# Editing a minibinder against endoribonuclease YbeY

A helical phenylalanine, preceded by two arginines, marked the binding site on the target, endoribonuclease YbeY from Clostridia.

Target sequence: MLKVFVSADNVSVTRRYRKAAVRAAKAAAKAEGKKGRLKVNVLFTEGDSIRSLNRRFRGRDEETDVLSFPSEEKHFLGDIALSLPRAQRQAAEYCHTTEREIAFLVAHSMLHLFGYDHETERDEEKMRERQREILDKAGYRR

Starting 87-residue minibinder: SAAAEAEERLDKVVDEFAARVKKKKDPEEYRDSFARVAIMLRAEYTELLREGDVSKKALRKIYKKARRRLEEYAEEVSGGPVEFWEL

Backbone model:
Amino acid sequence: MLKVFVSADNVSVTRRYRKAAVRAAKAAAKAEGKKGRLKVNVLFTEGDSIRSLNRRFRGRDEETDVLSFPSEEKHFLGDIALSLPRAQRQAAEYCHTTEREIAFLVAHSMLHLFGYDHETERDEEKMRERQREILDKAGYRR
Amino acid sequence: SAAAEAEERLDKVVDEFAARVKKKKDPEEYRDSFARVAIMLRAEYTELLREGDVSKKALRKIYKKARRRLEEYAEEVSGGPVEFWEL
């Protein structure tokens, strides 16, 4: 059973946004057959804070939509930092709801925490297929 | 020493939060900052683990000390206990 912690840093997070993150994370864990008691933290933040994290821990001084921080501890998957303003802009650009974009970014991050990688075009395609399956199961199509 | 350097790196993360607590301009600002600082502390600990210069046992002890410092500041500001997610 996956326990999802949701926190906020300089952003207001509605109940619908929290629900989208929780549903996507749980769907990802089910899709990957993860069993046992696991925990994950999802932080909603904004552009300056996520840029600072990206610079400090990835060496990239630029805004991004999401960052994943895997844990070395047995029952804690890690932390997901998500820029809410960036997700809102991407949702508008892609013509779907912010909830759908949040679910997409969280599912993407969960796959990274589970060990999926973008090293090859084949790896990217497998990851995209899993993300589509996860979003369907979480109820966030399109 | 490698252990002393690890402790300094973790303490710097907590010191950043402590500096904001001492300014005490807005209680809501402290709550917002705690979650981000907790991520920074866990990420720094993970990097130190991967570097391998300090044993996992020693590093975990150092990390728990820094985490307790962070929790104490957060509890002082919030007026109650705070939750760290697994360690």

All structures and outcomes came from structure prediction, not measurement, and real binding may differ. Each round edited the best binder so far, called the reference.

## p.Glu44Ile and p.Leu49Tyr

In binder helix 2, Glu44 formed a salt bridge with target Arg56, and Leu49 lay against target Glu72. Predicted binding was unchanged, and the starting design remained the reference. Ile44 met target Phe57 instead, while Tyr49 still touched Glu72. New nonpolar contact may have offset the lost charge pair.

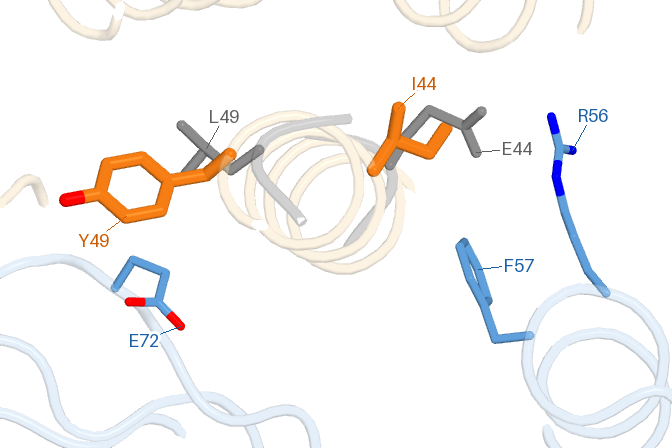
Edits p.Glu44Ile and p.Leu49Tyr, with old side chains gray, new ones orange, and target Arg56, Phe57 and Glu72 blue. Dashes in these pictures mark polar contacts in a single prediction; the description keeps to bonds found in a majority of the models.

## p.Asp32Lys, p.Ala43Met and p.Lys56Tyr

In helix 2, Asp32 grazed target residues 8–10 and Ala43 sat against target Phe57 and Phe69; Lys56 in helix 3 brushed target Glu72. Predicted affinity fell sharply, and the edits were dropped. Met43 retained both aromatic partners, but binder Ile39 lost Phe69, suggesting that the longer side chain crowded this patch.

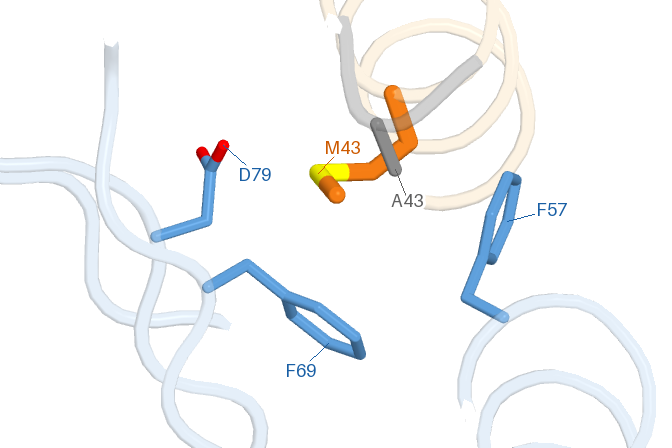
Edit p.Ala43Met with target Phe57, Phe69 and Asp79.

## p.Glu47Asp and p.Trp85Tyr

Glu47 in helix 2 rested on target Phe57, and Trp85 in the binder's tail on target Phe5. The pair was predicted to be harmless but was not retained. The shorter Asp47 scarcely reached Phe57. Tyr85 kept Phe5, added target Phe76 and hydrogen-bonded to target Asn41, perhaps compensating.

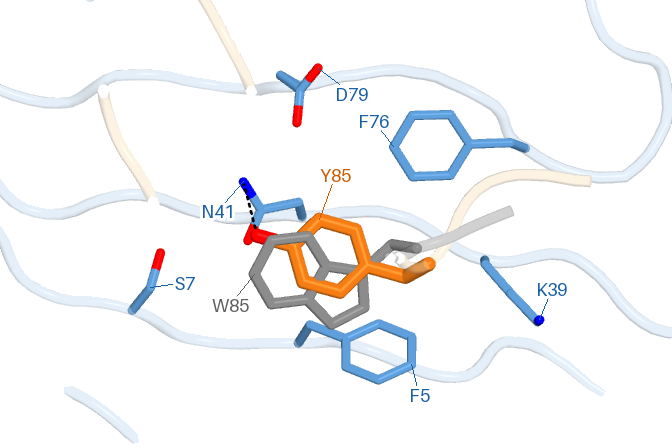
Edit p.Trp85Tyr with target Phe5, Asn41 and Phe76.

## p.Arg42Ser, p.Glu83Gln and p.Glu86His

Arg42 in helix 2 lay on target Phe76 and paired with target Asp79. In the tail, Glu83 skimmed target Phe5 and Glu86 paired with target Lys39. The edits were predicted to impair binding severely and were discarded. The variant could not be placed reliably, although removing two salt bridges was a plausible cause.

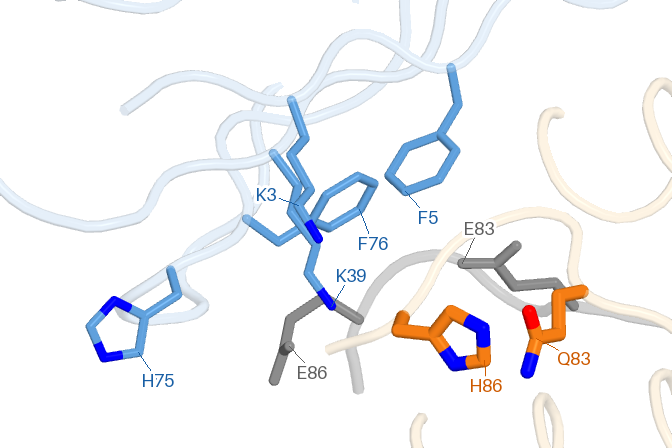
Edits p.Glu86His and p.Glu83Gln with target Phe5, Lys39 and Phe76.

## p.Ala35Val, p.Arg42Lys and p.Arg60Ile

Ala35 in helix 2 lightly touched target Ser7 and Leu43, Arg42 engaged target Phe76 and Asp79, and Arg60 in helix 3 paired with target Glu73. Predicted binding was greatly reduced, so the reference stood. Val35 met target Ser7 and Asn41, Lys42 kept only the salt bridge, and Ile60 had no lasting partner. The binder shifted, taking its Ala43 off both target phenylalanines. Lysine may have lacked the flat guanidinium surface that suits an aromatic neighbor.

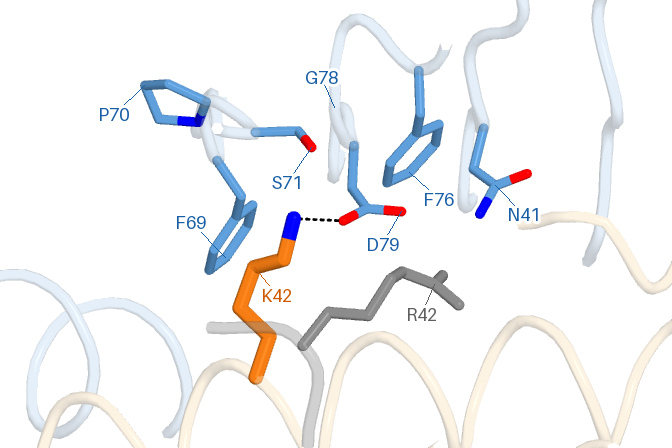
Edit p.Arg42Lys with target Phe69, Phe76 and Asp79.

## p.Trp85Thr and p.Glu86Ser

Tail residues Trp85 and Glu86 contacted target Phe5 and Lys39, respectively. Shrinking both left predicted affinity level and the reference in place. Thr85 and Ser86 touched the same partners without the salt bridge, suggesting that neither the large ring nor that charge pair was essential.

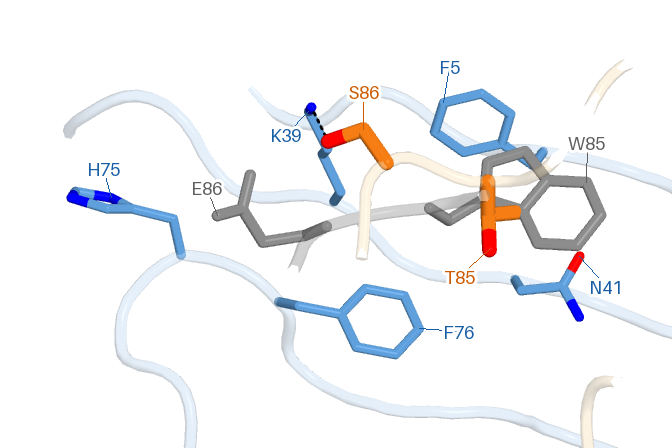
Edits p.Trp85Thr and p.Glu86Ser with target Phe5 and Lys39.

## p.Ala35Arg and p.Arg36Leu

Ala35 only grazed target Ser7 and Leu43, while its helix 2 neighbor Arg36 formed a salt bridge with target Asp9. Predicted affinity rose, and the variant became the reference. Arg35 lay against Ser7 and Leu43, and Leu36 settled among target Leu43, Ser49 and Leu53. Covering these leucines may have been worth more than the charge pair, though neither edit was tested alone.

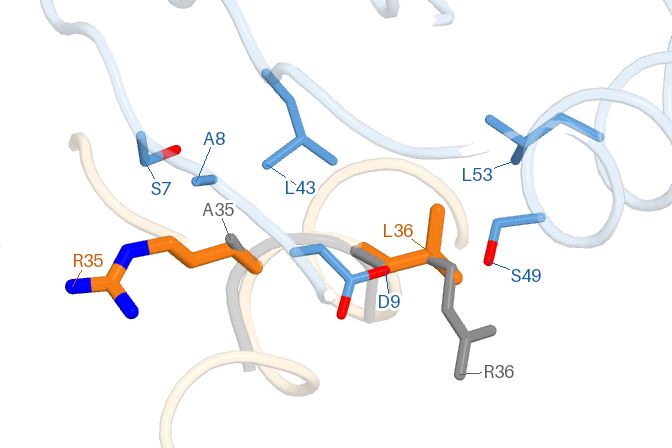
Edits p.Arg36Leu and p.Ala35Arg with target Ser7, Asp9, Leu43, Ser49 and Leu53.

## p.Arg20Ile, p.Met40Ala and p.Thr46Ser

Arg20 in helix 1 had no stable target partner. In helix 2, Met40 covered target Leu53 and Phe57, and Thr46 brushed target Pro70 and Glu72. The set was predicted to be helpful and was carried forward. Ile20 skimmed target Ser49 and Ser52, Ala40 kept Phe57, and Ser46 stayed peripheral. Unedited binder Phe17 now reached target Ser52, Leu53 and Arg56, possibly using space vacated by methionine.

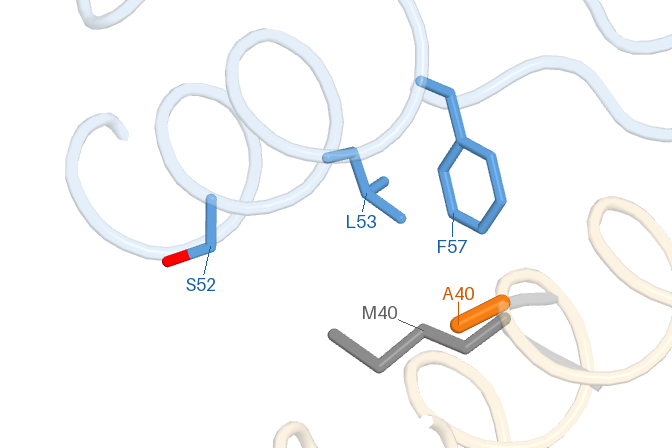
Edit p.Met40Ala with target Ser52, Leu53 and Phe57.

## p.Asp32Pro, p.Ala43Leu and p.Arg60Asn

Binder Asp32 grazed target Ala8, Ala43 faced target Phe57 and Phe69, and Arg60 paired with target Glu73. This round was predicted to be very harmful and was set aside. Leu43 kept both rings, but binder Glu44 lost Phe57, and the Glu73 salt bridge disappeared. Crowding, lost charge or proline's backbone constraint could each have contributed.

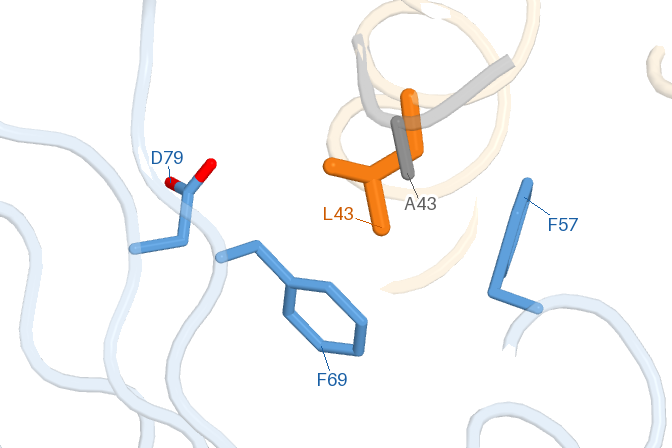
Edit p.Ala43Leu with target Phe57, Phe69 and Asp79.

## p.Phe17Met, p.Leu36Ile and p.Glu86Gln

Phe17 in helix 1 spanned target Ser52, Leu53, Arg56 and Phe57. Leu36 contacted target Leu43, Ser49 and Leu53, and Glu86 brushed target Phe76. Predicted binding was reduced, and the reference was kept. Ile36 preserved leucine's partners and added target Asp9, whereas Met17 and Gln86 made no persistent contact. Flexible methionine probably substituted poorly for the broad ring, although binder Lys24 also lost its Asp9 salt bridge.

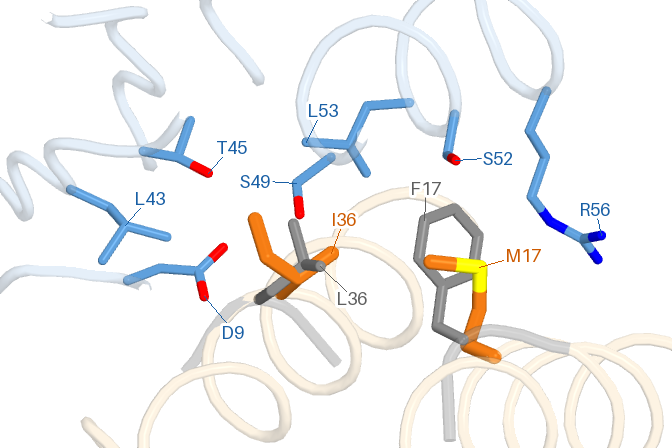
Edits p.Leu36Ile and p.Phe17Met with target Asp9, Leu43, Leu53 and Arg56.

## p.Asp32Asn, p.Ala43Ile and p.Trp85Glu

Binder Asp32 lay near target Ala8, Ala43 against target Phe57 and Phe69, and Trp85 against target Phe5 and Asn41. With these edits predicted affinity fell, and none was adopted. Ile43 kept both rings, Glu85 made only glancing contacts, and binder Leu36 lost target Leu43. The salt bridge from binder Lys24 also broke. Bulk at binder position 43 may have disturbed the seating of helix 2, despite new contacts elsewhere.

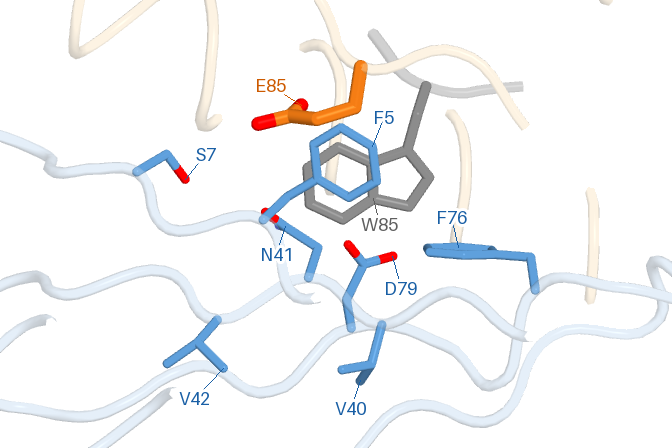
Edit p.Trp85Glu with target Phe5, Ser7 and Asn41.

## p.Lys24Arg, p.Asp32Asn and p.Arg35Pro

Lys24, in the loop after helix 1, paired with target Asp9 and touched target Asn10. Asp32 grazed target Ala8, and Arg35 by now only brushed target Ser7 and Leu43. The edits were predicted to improve binding and gave a new reference. Arg24 kept lysine's contacts, adding a salt bridge to target Glu46 and a hydrogen bond to target Ser49. Pro35 rested on Ser7, Asn32 stayed marginal, and binder Ser33 gained Asp9. Guanidinium's ability to engage several partners was a plausible contributor.

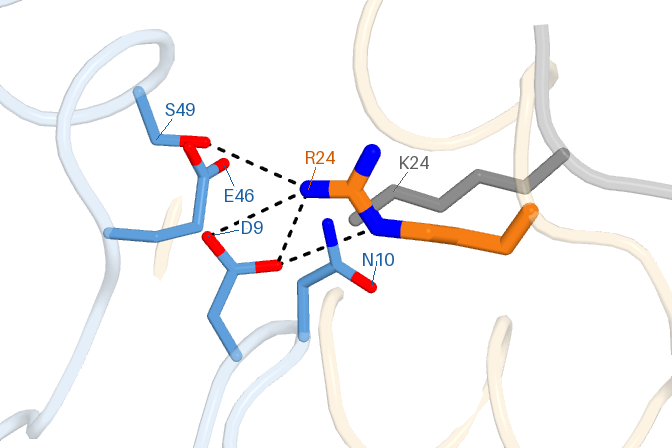
Edit p.Lys24Arg with target Asp9, Asn10, Glu46 and Ser49.

## p.Arg24Asn and p.Ser33Ala

Binder Arg24 linked target Asp9, Asn10, Glu46 and Ser49, while Ser33 in helix 2 hydrogen-bonded to Asp9. A steep fall in predicted affinity ruled out the pair. Short, neutral Asn24 held no partner, Ala33 lacked the bonding hydroxyl, and binder Phe17 lost target Ser52, Leu53 and Arg56. The polar network may therefore also have positioned helix 1.

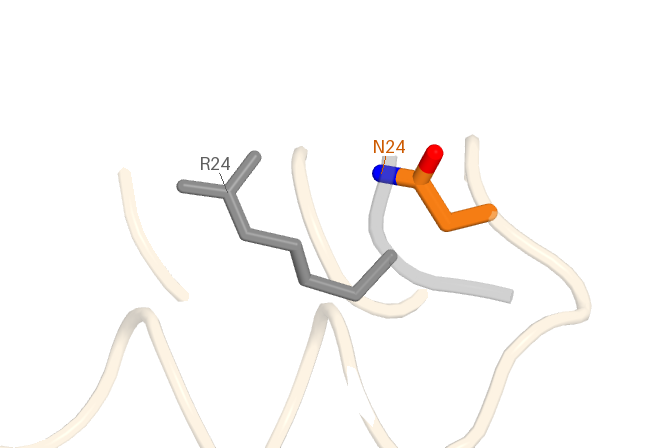
Edit p.Arg24Asn, with the old binder laid onto the new pose and no target residue close enough to draw.

## p.Phe17Tyr, p.Arg42Gln and p.Glu44Gln

Binder Phe17 lay along the target helix bearing Leu53, Arg42 engaged target Phe76 and Asp79, and Glu44 paired with target Arg56 beside Phe57. The combination was predicted to be harmful and was not kept. Tyr17 added hydrogen bonds to target Ser52 and the Leu53 backbone, but Gln42 made only faint contacts and Gln44 held Arg56 by a hydrogen bond instead. Losing two salt bridges may have outweighed the additions.

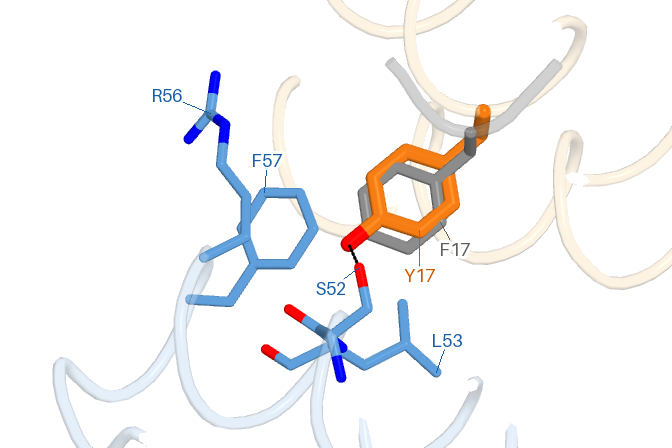
Edit p.Phe17Tyr with target Ser52, Leu53, Arg56 and Phe57.

## p.Ser33His, p.Ile39Arg and p.Glu44Gln

Along helix 2, Ser33 bonded to target Asp9, Ile39 nestled among target Leu43, Leu53, Phe69 and Asp79, and Glu44 paired with target Arg56. Predicted binding was severely reduced, leaving the reference intact. No dependable arrangement of the complex emerged. A long, charged arginine probably suited the largely nonpolar surroundings of Ile39 poorly, though its effect was not isolated.

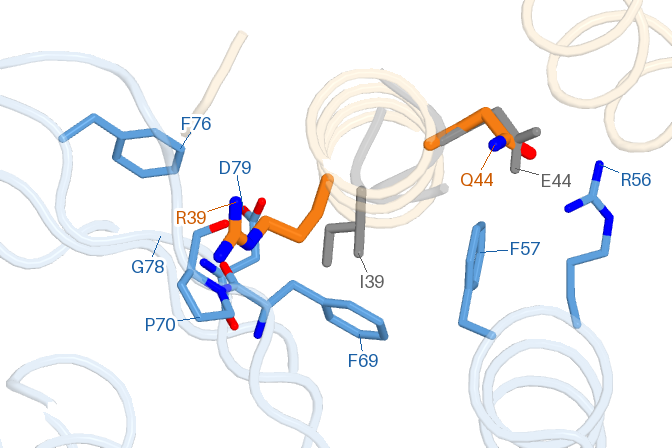
Edits p.Ile39Arg and p.Glu44Gln laid onto the earlier design's pose, with target Arg56, Phe57, Phe69 and Asp79.

## p.Glu47Asp and p.Leu87Glu

Binder Glu47 rested on target Phe57, and terminal Leu87 skimmed target Asn41. Predicted binding was essentially unchanged, and the edits were not carried forward. Asp47 only grazed Phe57 and Glu87 brushed target Lys39, suggesting that both positions were peripheral.

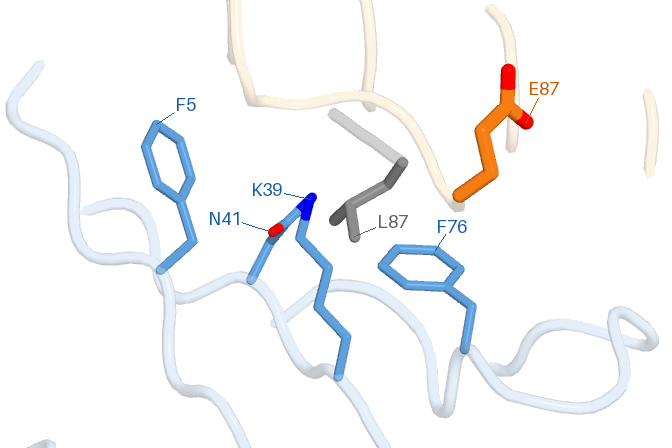
Edit p.Leu87Glu with target Phe5, Lys39, Asn41 and Phe76.

## The resulting design and the target's preferences

The best design came from round 12, with predicted binding greatly improved over the start. It carried p.Arg20Ile, p.Lys24Arg, p.Asp32Asn, p.Ala35Pro, p.Arg36Leu, p.Met40Ala and p.Thr46Ser.

Final sequence: SAAAEAEERLDKVVDEFAAIVKKRKDPEEYRNSFPLVAIALRAEYSELLREGDVSKKALRKIYKKARRRLEEYAEEVSGGPVEFWEL

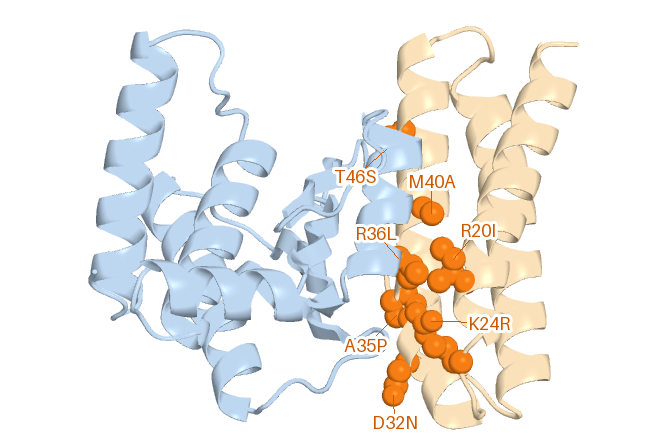
The final complex, with the target pale blue, the binder pale orange and side chains differing from the start as orange spheres.

Because edits always came in groups, individual preferences remained inferences. The predictions favored a nonpolar center, with binder Phe17, Leu36 and Ile39 covering target Leu43, Leu53, Phe57 and Phe69, and small alanines at binder positions 40 and 43. Around it, they favored binder Arg24 against target Asp9 and Glu46, with further binder-to-target pairings of Ser33 with Asp9, Arg42 with Asp79 and Phe76, Glu44 with Arg56, and Arg60 with Glu73.

Binder positions 47, 49 and 85–87 tolerated some variation, as did 44 when given isoleucine. The predictions disfavored sets of binder edits that enlarged residue 43, charged residue 39, or replaced Phe17 or the arginines at 24, 42 and 60.